A surface made mostly of exposed hydrophobic side chains poses an awkward problem: many nonpolar groups could cover it, but it offers few directional bonds to hold a partner in register. The site here was of that kind, a set of strands and flanking loops on proteasome assembly chaperone 4 from Clupeocephala, and the binder was a nanobody. Every structure and binding outcome below was computed, with nothing measured experimentally.

Target sequence: MNMENGACSGQSAVEAIGVHDFSEKLLEQVVHFHVMKLTGGFFLWVGASPVLSNLAVSMNSKFDSMPLSTLVLGDSSDTTPNSLAQRLTKKTKKQVFVSYNLPVTDSNLTLLVENRIRKEMELHPDKF

Starting nanobody: QVQLVESGGGLVQPGGSLRLSCAASGINLFLKLVGWYRQAPGKQRELVARSLLPPFTEYADSVKGRFTISRDNDKSTVYLQMNSLKPEDTAVYYCNIINLQLVFSGNSESWGQGTQVTVSS

Numbering runs sequentially along each chain, without an antibody scheme. Target residues are always labelled as such, and the rest belong to the binder.

The first step combined F56Y and E58Y in CDR2, a predicted regression from the starting design. Y56 gained a hydrogen bond to target H34 but lost target P50, while position 58 stayed marginal. A new hydrogen bond may not repay the cost of desolvating a hydroxyl, though neither replacement was tested alone.

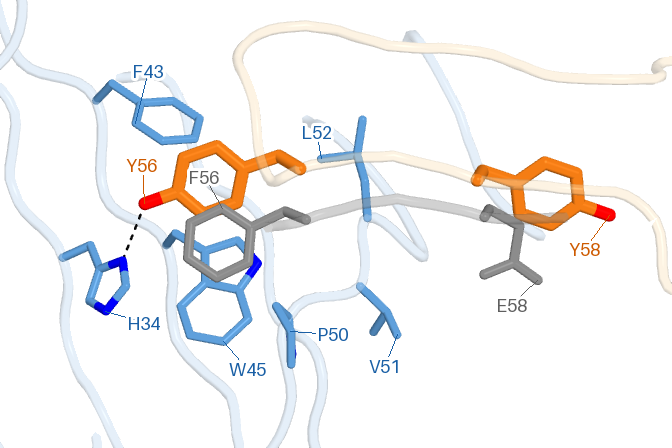
F56Y and E58Y near target H34, F43, W45 and L52, with old side chains in gray, new ones in orange and target residues in blue. Dashes in these pictures mark polar contacts in a single prediction; some don't hold up in repeat predictions, and the text doesn't count them.

L53Y, placed in the starting design, seemed favorable to predicted binding. The tyrosine kept leucine's contacts with target M36 and F43, and also reached target H34 for both packing and a hydrogen bond. That probably outweighed the contacts lost between binder L52 and target L55, and between F56 and target P50. This became the current lead.

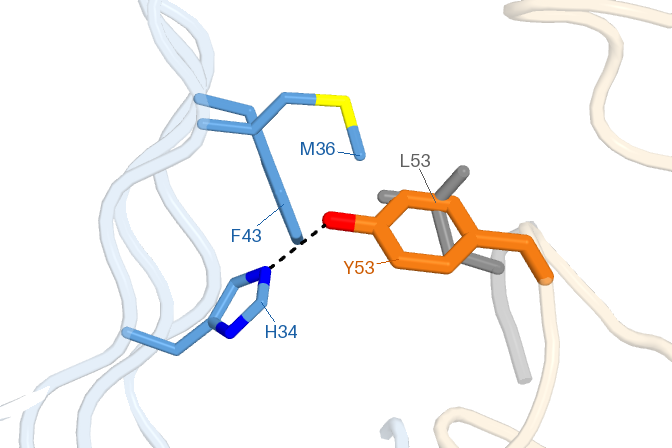
L53Y beside target H34, M36 and F43.

The way I read the prediction, L52M was a large loss for binding. Methionine kept target F43 and added target L55, and F56 regained target P50, while F30 lost target V14. Those contacts hardly explain so large a drop, though methionine's flexibility may have carried a cost.

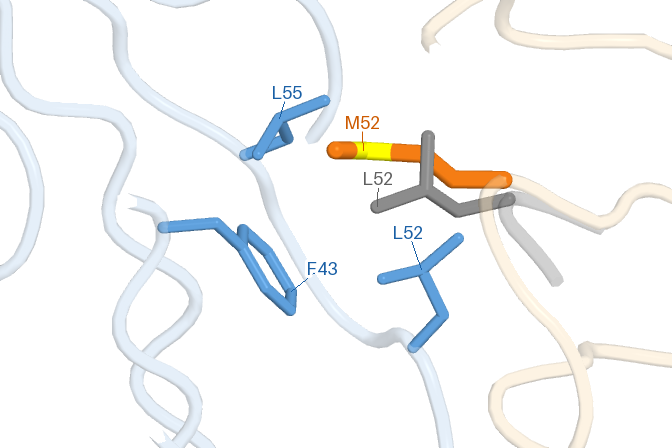
Binder L52M among target F43, L52 and L55.

Against the current lead, F30Y with F104P was computed to be far worse. F30 in CDR1 had bridged the target's V14–A16 loop and target M36 and L38, while F104 in CDR3 had covered target V57–M59 and L68–T70. The variant could not be placed reliably. Proline removes the aromatic ring and constrains the backbone, but its share of the damage is unknown.

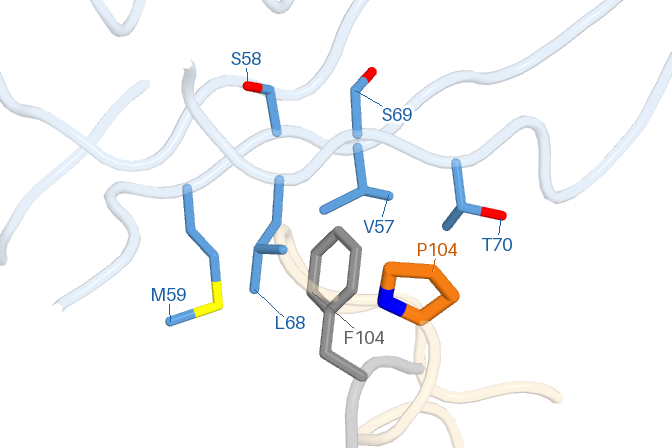
F104P overlaid on the earlier pose, by target V57, M59, L68 and T70.

Once L31V was made in CDR1, the modelled interaction was badly undermined. Leucine had touched target V14 and L38, whereas valine reached only target L38. Being shorter and branched closer to the backbone, it probably left this hydrophobic patch underfilled.

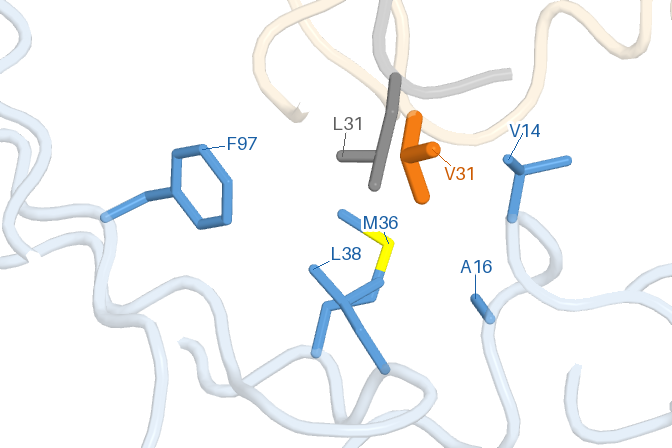
L31V near target V14, M36, L38 and F97.

Predicted binding, given R50M, Y53I and F104L, dropped. M50 still lay against target L73, but I53 kept only target M36, giving up the hydrogen bond, and L104 lost target L68. Trading aromatic rings for smaller side chains plausibly cost more than the extra packing at binder L52 and F56 returned.

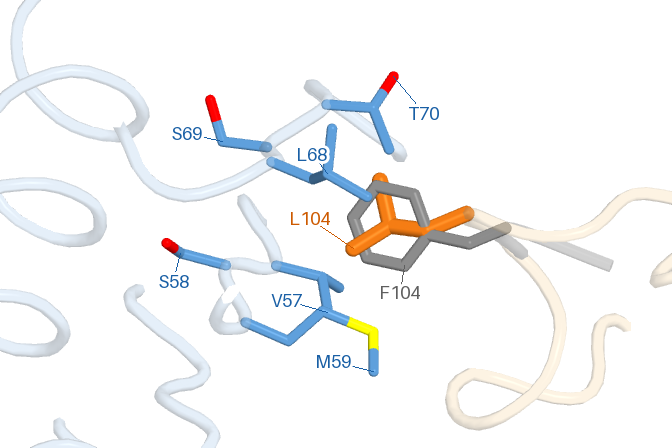
F104L against target V57–M59 and L68–T70.

Next came F30V, E58I and V103I, a large predicted regression from the current lead. V30 merely grazed target V14 and A16, I58 remained peripheral, and I103 kept valine's partners. The missing ring at 30 is my main suspect, and a new hydrogen bond from N28 to the backbone of target V14 did not rescue the set.

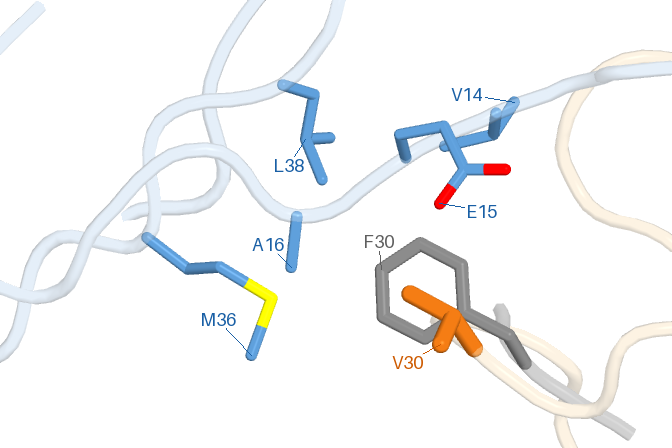
F30V with target V14–A16, M36 and L38.

F30Y, P55M and V103T together appeared strongly unfavorable in the prediction. The binder shifted, with position 55 leaving target P50 for target H34–M36 and F43. Y30 met only target I17, T103 kept only target V72, and Y53 lost its hydrogen bond. With so much rearranged, this step alone could not single out a cause.

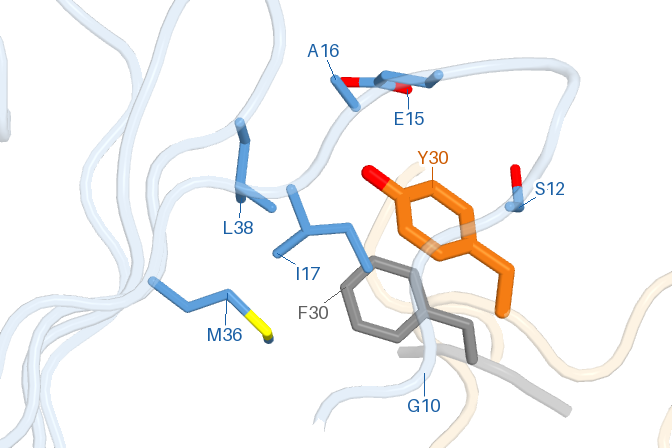
F30Y around target A16, I17, M36 and L38.

As I saw it, Y53R with L100F was a heavy loss for expected binding. Arginine retained target M36 but neither target H34 nor F43, making it an apparently poor substitute for a ring on this largely nonpolar patch. In CDR3, F100 kept target L55 and F97 but lost target V72. F30 also came away from target M36 and L38.

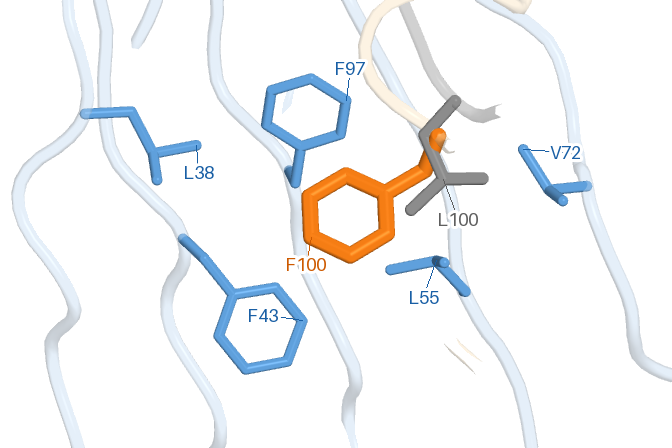
L100F among target L55, V72 and F97.

Compared with the current lead, L52T was predicted to be far worse. Leucine had rested on target F43, and with threonine no dependable binding arrangement emerged. Since this replacement came alone, it suggests that a small polar side chain cannot supply the packing needed here.

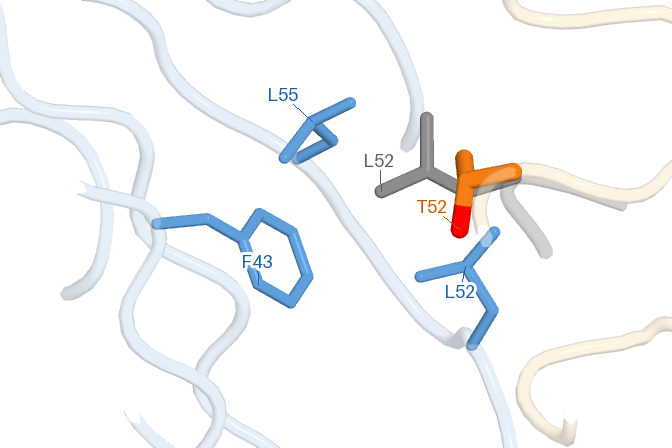
Binder L52T near target F43, L52 and L55.

With L33E and L100R in place, the computed interaction was severely weakened. L33 had contacted target L73, and L100 had sat among target L55, V72 and F97. The variant had no trustworthy placement, probably because both replacements put charge against hydrophobic surface, where shedding water is expensive.

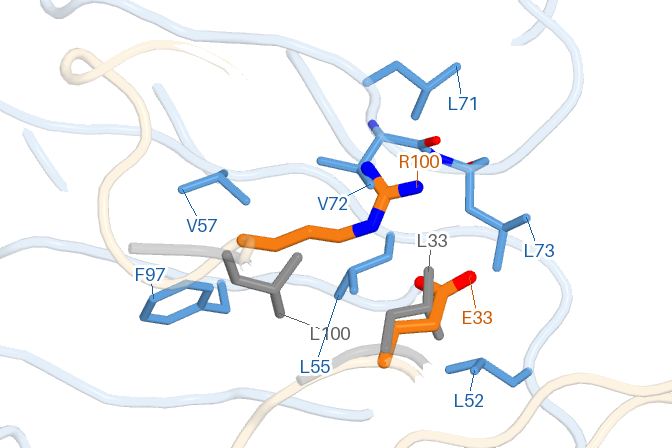
L100R and L33E overlaid on the earlier pose, near target L55, V72, L73 and F97.

Given F30L, L52I and Q101A, predicted binding stayed about level. L30 held the target's V14–A16 loop but not target M36 or L38, and A101 lost target V14. Meanwhile I52 kept target F43 and added target L52, and F56 regained target P50. Gains and losses may have cancelled, and the current lead was retained.

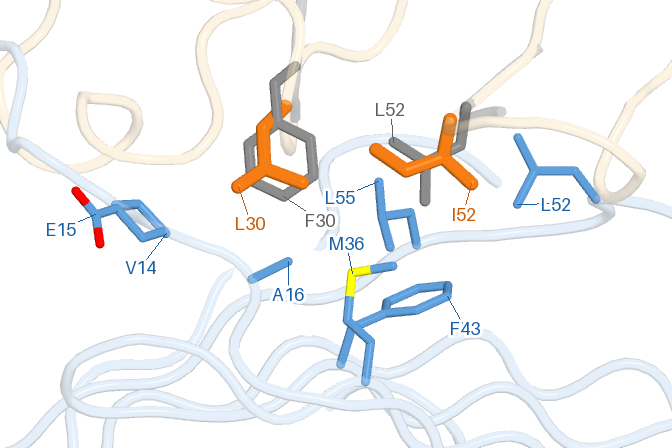
F30L and L52I with target V14–A16, M36, F43 and L52.

P55M on its own was a major predicted setback. Proline had sat against target P50, but methionine engaged target V19, H34, M36 and F43 as the binder moved, and F30 lost the target's V14–A16 loop. I infer that proline's compact, rigid ring helped keep CDR2 in register.

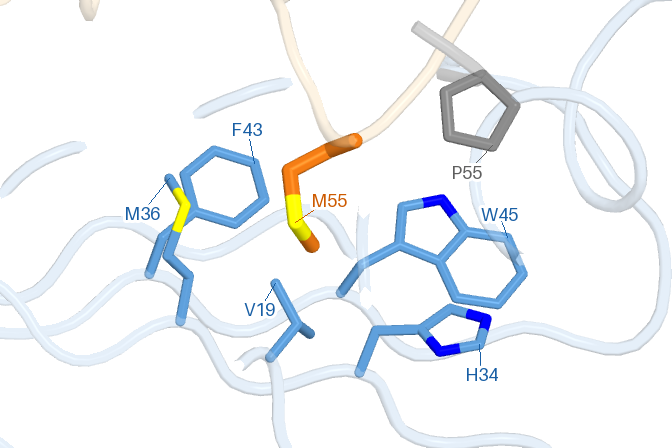
P55M by target V19, H34, M36 and F43, with the old binder overlaid on the new pose.

The combination of L52I, P55I and I98M looked highly unfavorable to modelled binding. Positions 52 and 98 kept their respective partners, target F43 and V72. I55, however, moved onto target M36 and F43, and Y53 lost target H34 and M36. Once again, the binder shifted in a variant lacking P55.

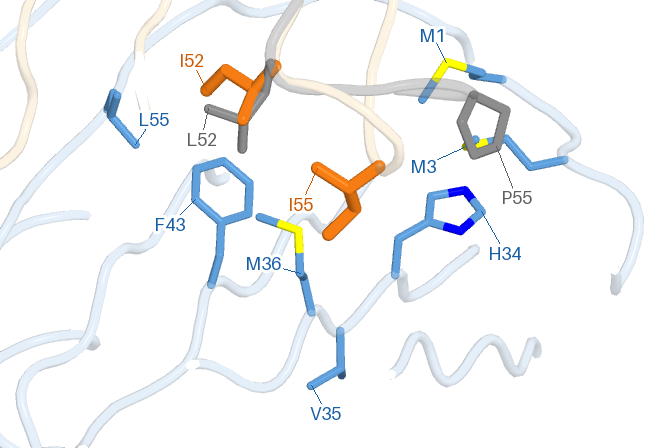
P55I and L52I by target H34, M36 and F43, with the old binder overlaid on the new pose.

To my eye, L33I with E58S was a gain for predicted binding. I33 kept target L73. Where glutamate had only brushed the target, S58 formed a hydrogen bond to the backbone of target L52, and R50 gained one to the backbone of target S53. A small hydroxyl side chain may suit that loop's exposed backbone, although the replacements were not separated. Both entered the current lead.

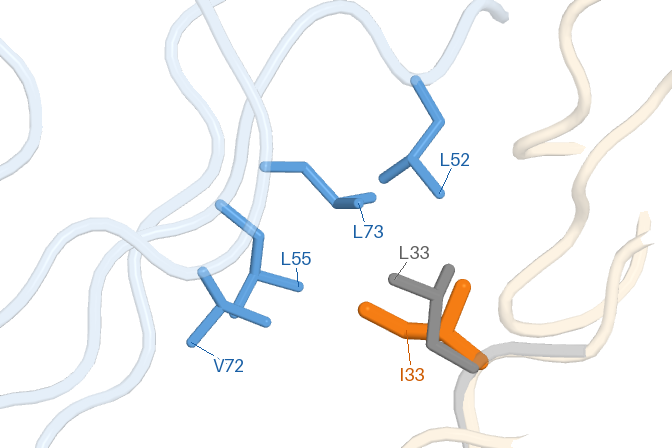
L33I near target L52, L55, V72 and L73.

Set against that lead, R50K with L100F was computed to be much worse. Arginine had bonded to the backbones of target L52 and S53, and lysine kept only the former bond. F100 retained leucine's partners, yet Y53 and F56 both lost target F43, and F30 lost target L38. Either the lost bond or the added bulk could have disturbed the packing.

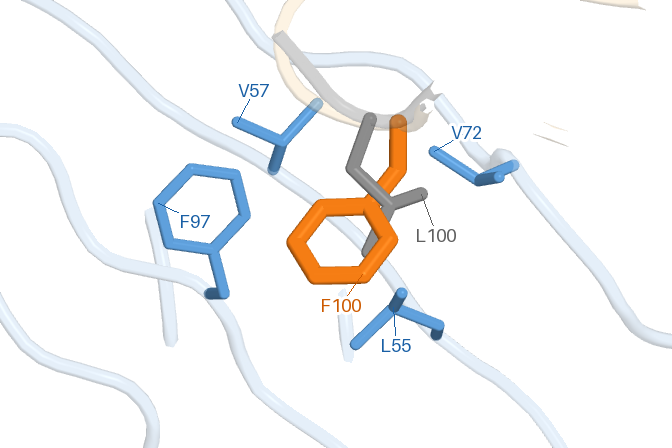
L100F beside target L55, V57, V72 and F97.

Once L31F, Q101L and L102K were made, the predicted interaction was strengthened. F31 gave up target V14 but spread from target L38 onto target M36, F43 and F97. L101 kept target V14 while losing a hydrogen bond to target S12, and position 102 made no lasting contact before or after. Better filling at 31 would fit the valine result, but was not isolated. All three were carried forward.

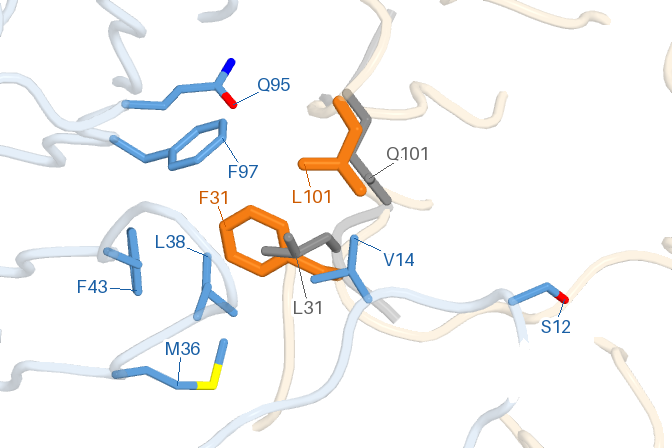
L31F and Q101L among target V14, M36, L38, F43 and F97.

The best design overall carried L31F, L33I, L53Y, E58S, Q101L and L102K. It was predicted to bind far better than the start, with a confidently modelled interface.

Final nanobody: QVQLVESGGGLVQPGGSLRLSCAASGINLFFKIVGWYRQAPGKQRELVARSLYPPFTSYADSVKGRFTISRDNDKSTVYLQMNSLKPEDTAVYYCNIINLLKVFSGNSESWGQGTQVTVSS

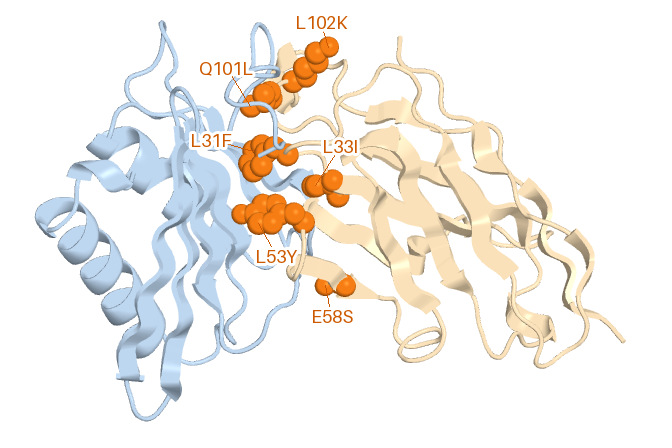
The whole final complex, with the target in pale blue, the binder in pale orange and side chains that differ from the start as orange spheres.

For this target, the predictions favored broad hydrophobic coverage supported by a few hydrogen bonds. Rings at 30 and 31 covered target M36 and L38, although leucine at 30 was tolerated in one combination. F56 lay on target F43 and W45, and F104 spanned the strands around target M59 and L68. Tyrosine at 53, packing and bonding to target H34, was the only gain isolated to one replacement.

Around those rings, the predictions favored leucine or perhaps isoleucine at 52, proline at 55, aliphatic side chains at 33 and 100, and R50 and S58 facing the target's loop backbone. They argued against shortening 31, putting threonine or methionine at 52, or replacing P55. On the less direct evidence of combined replacements, they also disfavored charge at 33, 53 or 100, phenylalanine at 100, and removing the ring at 104.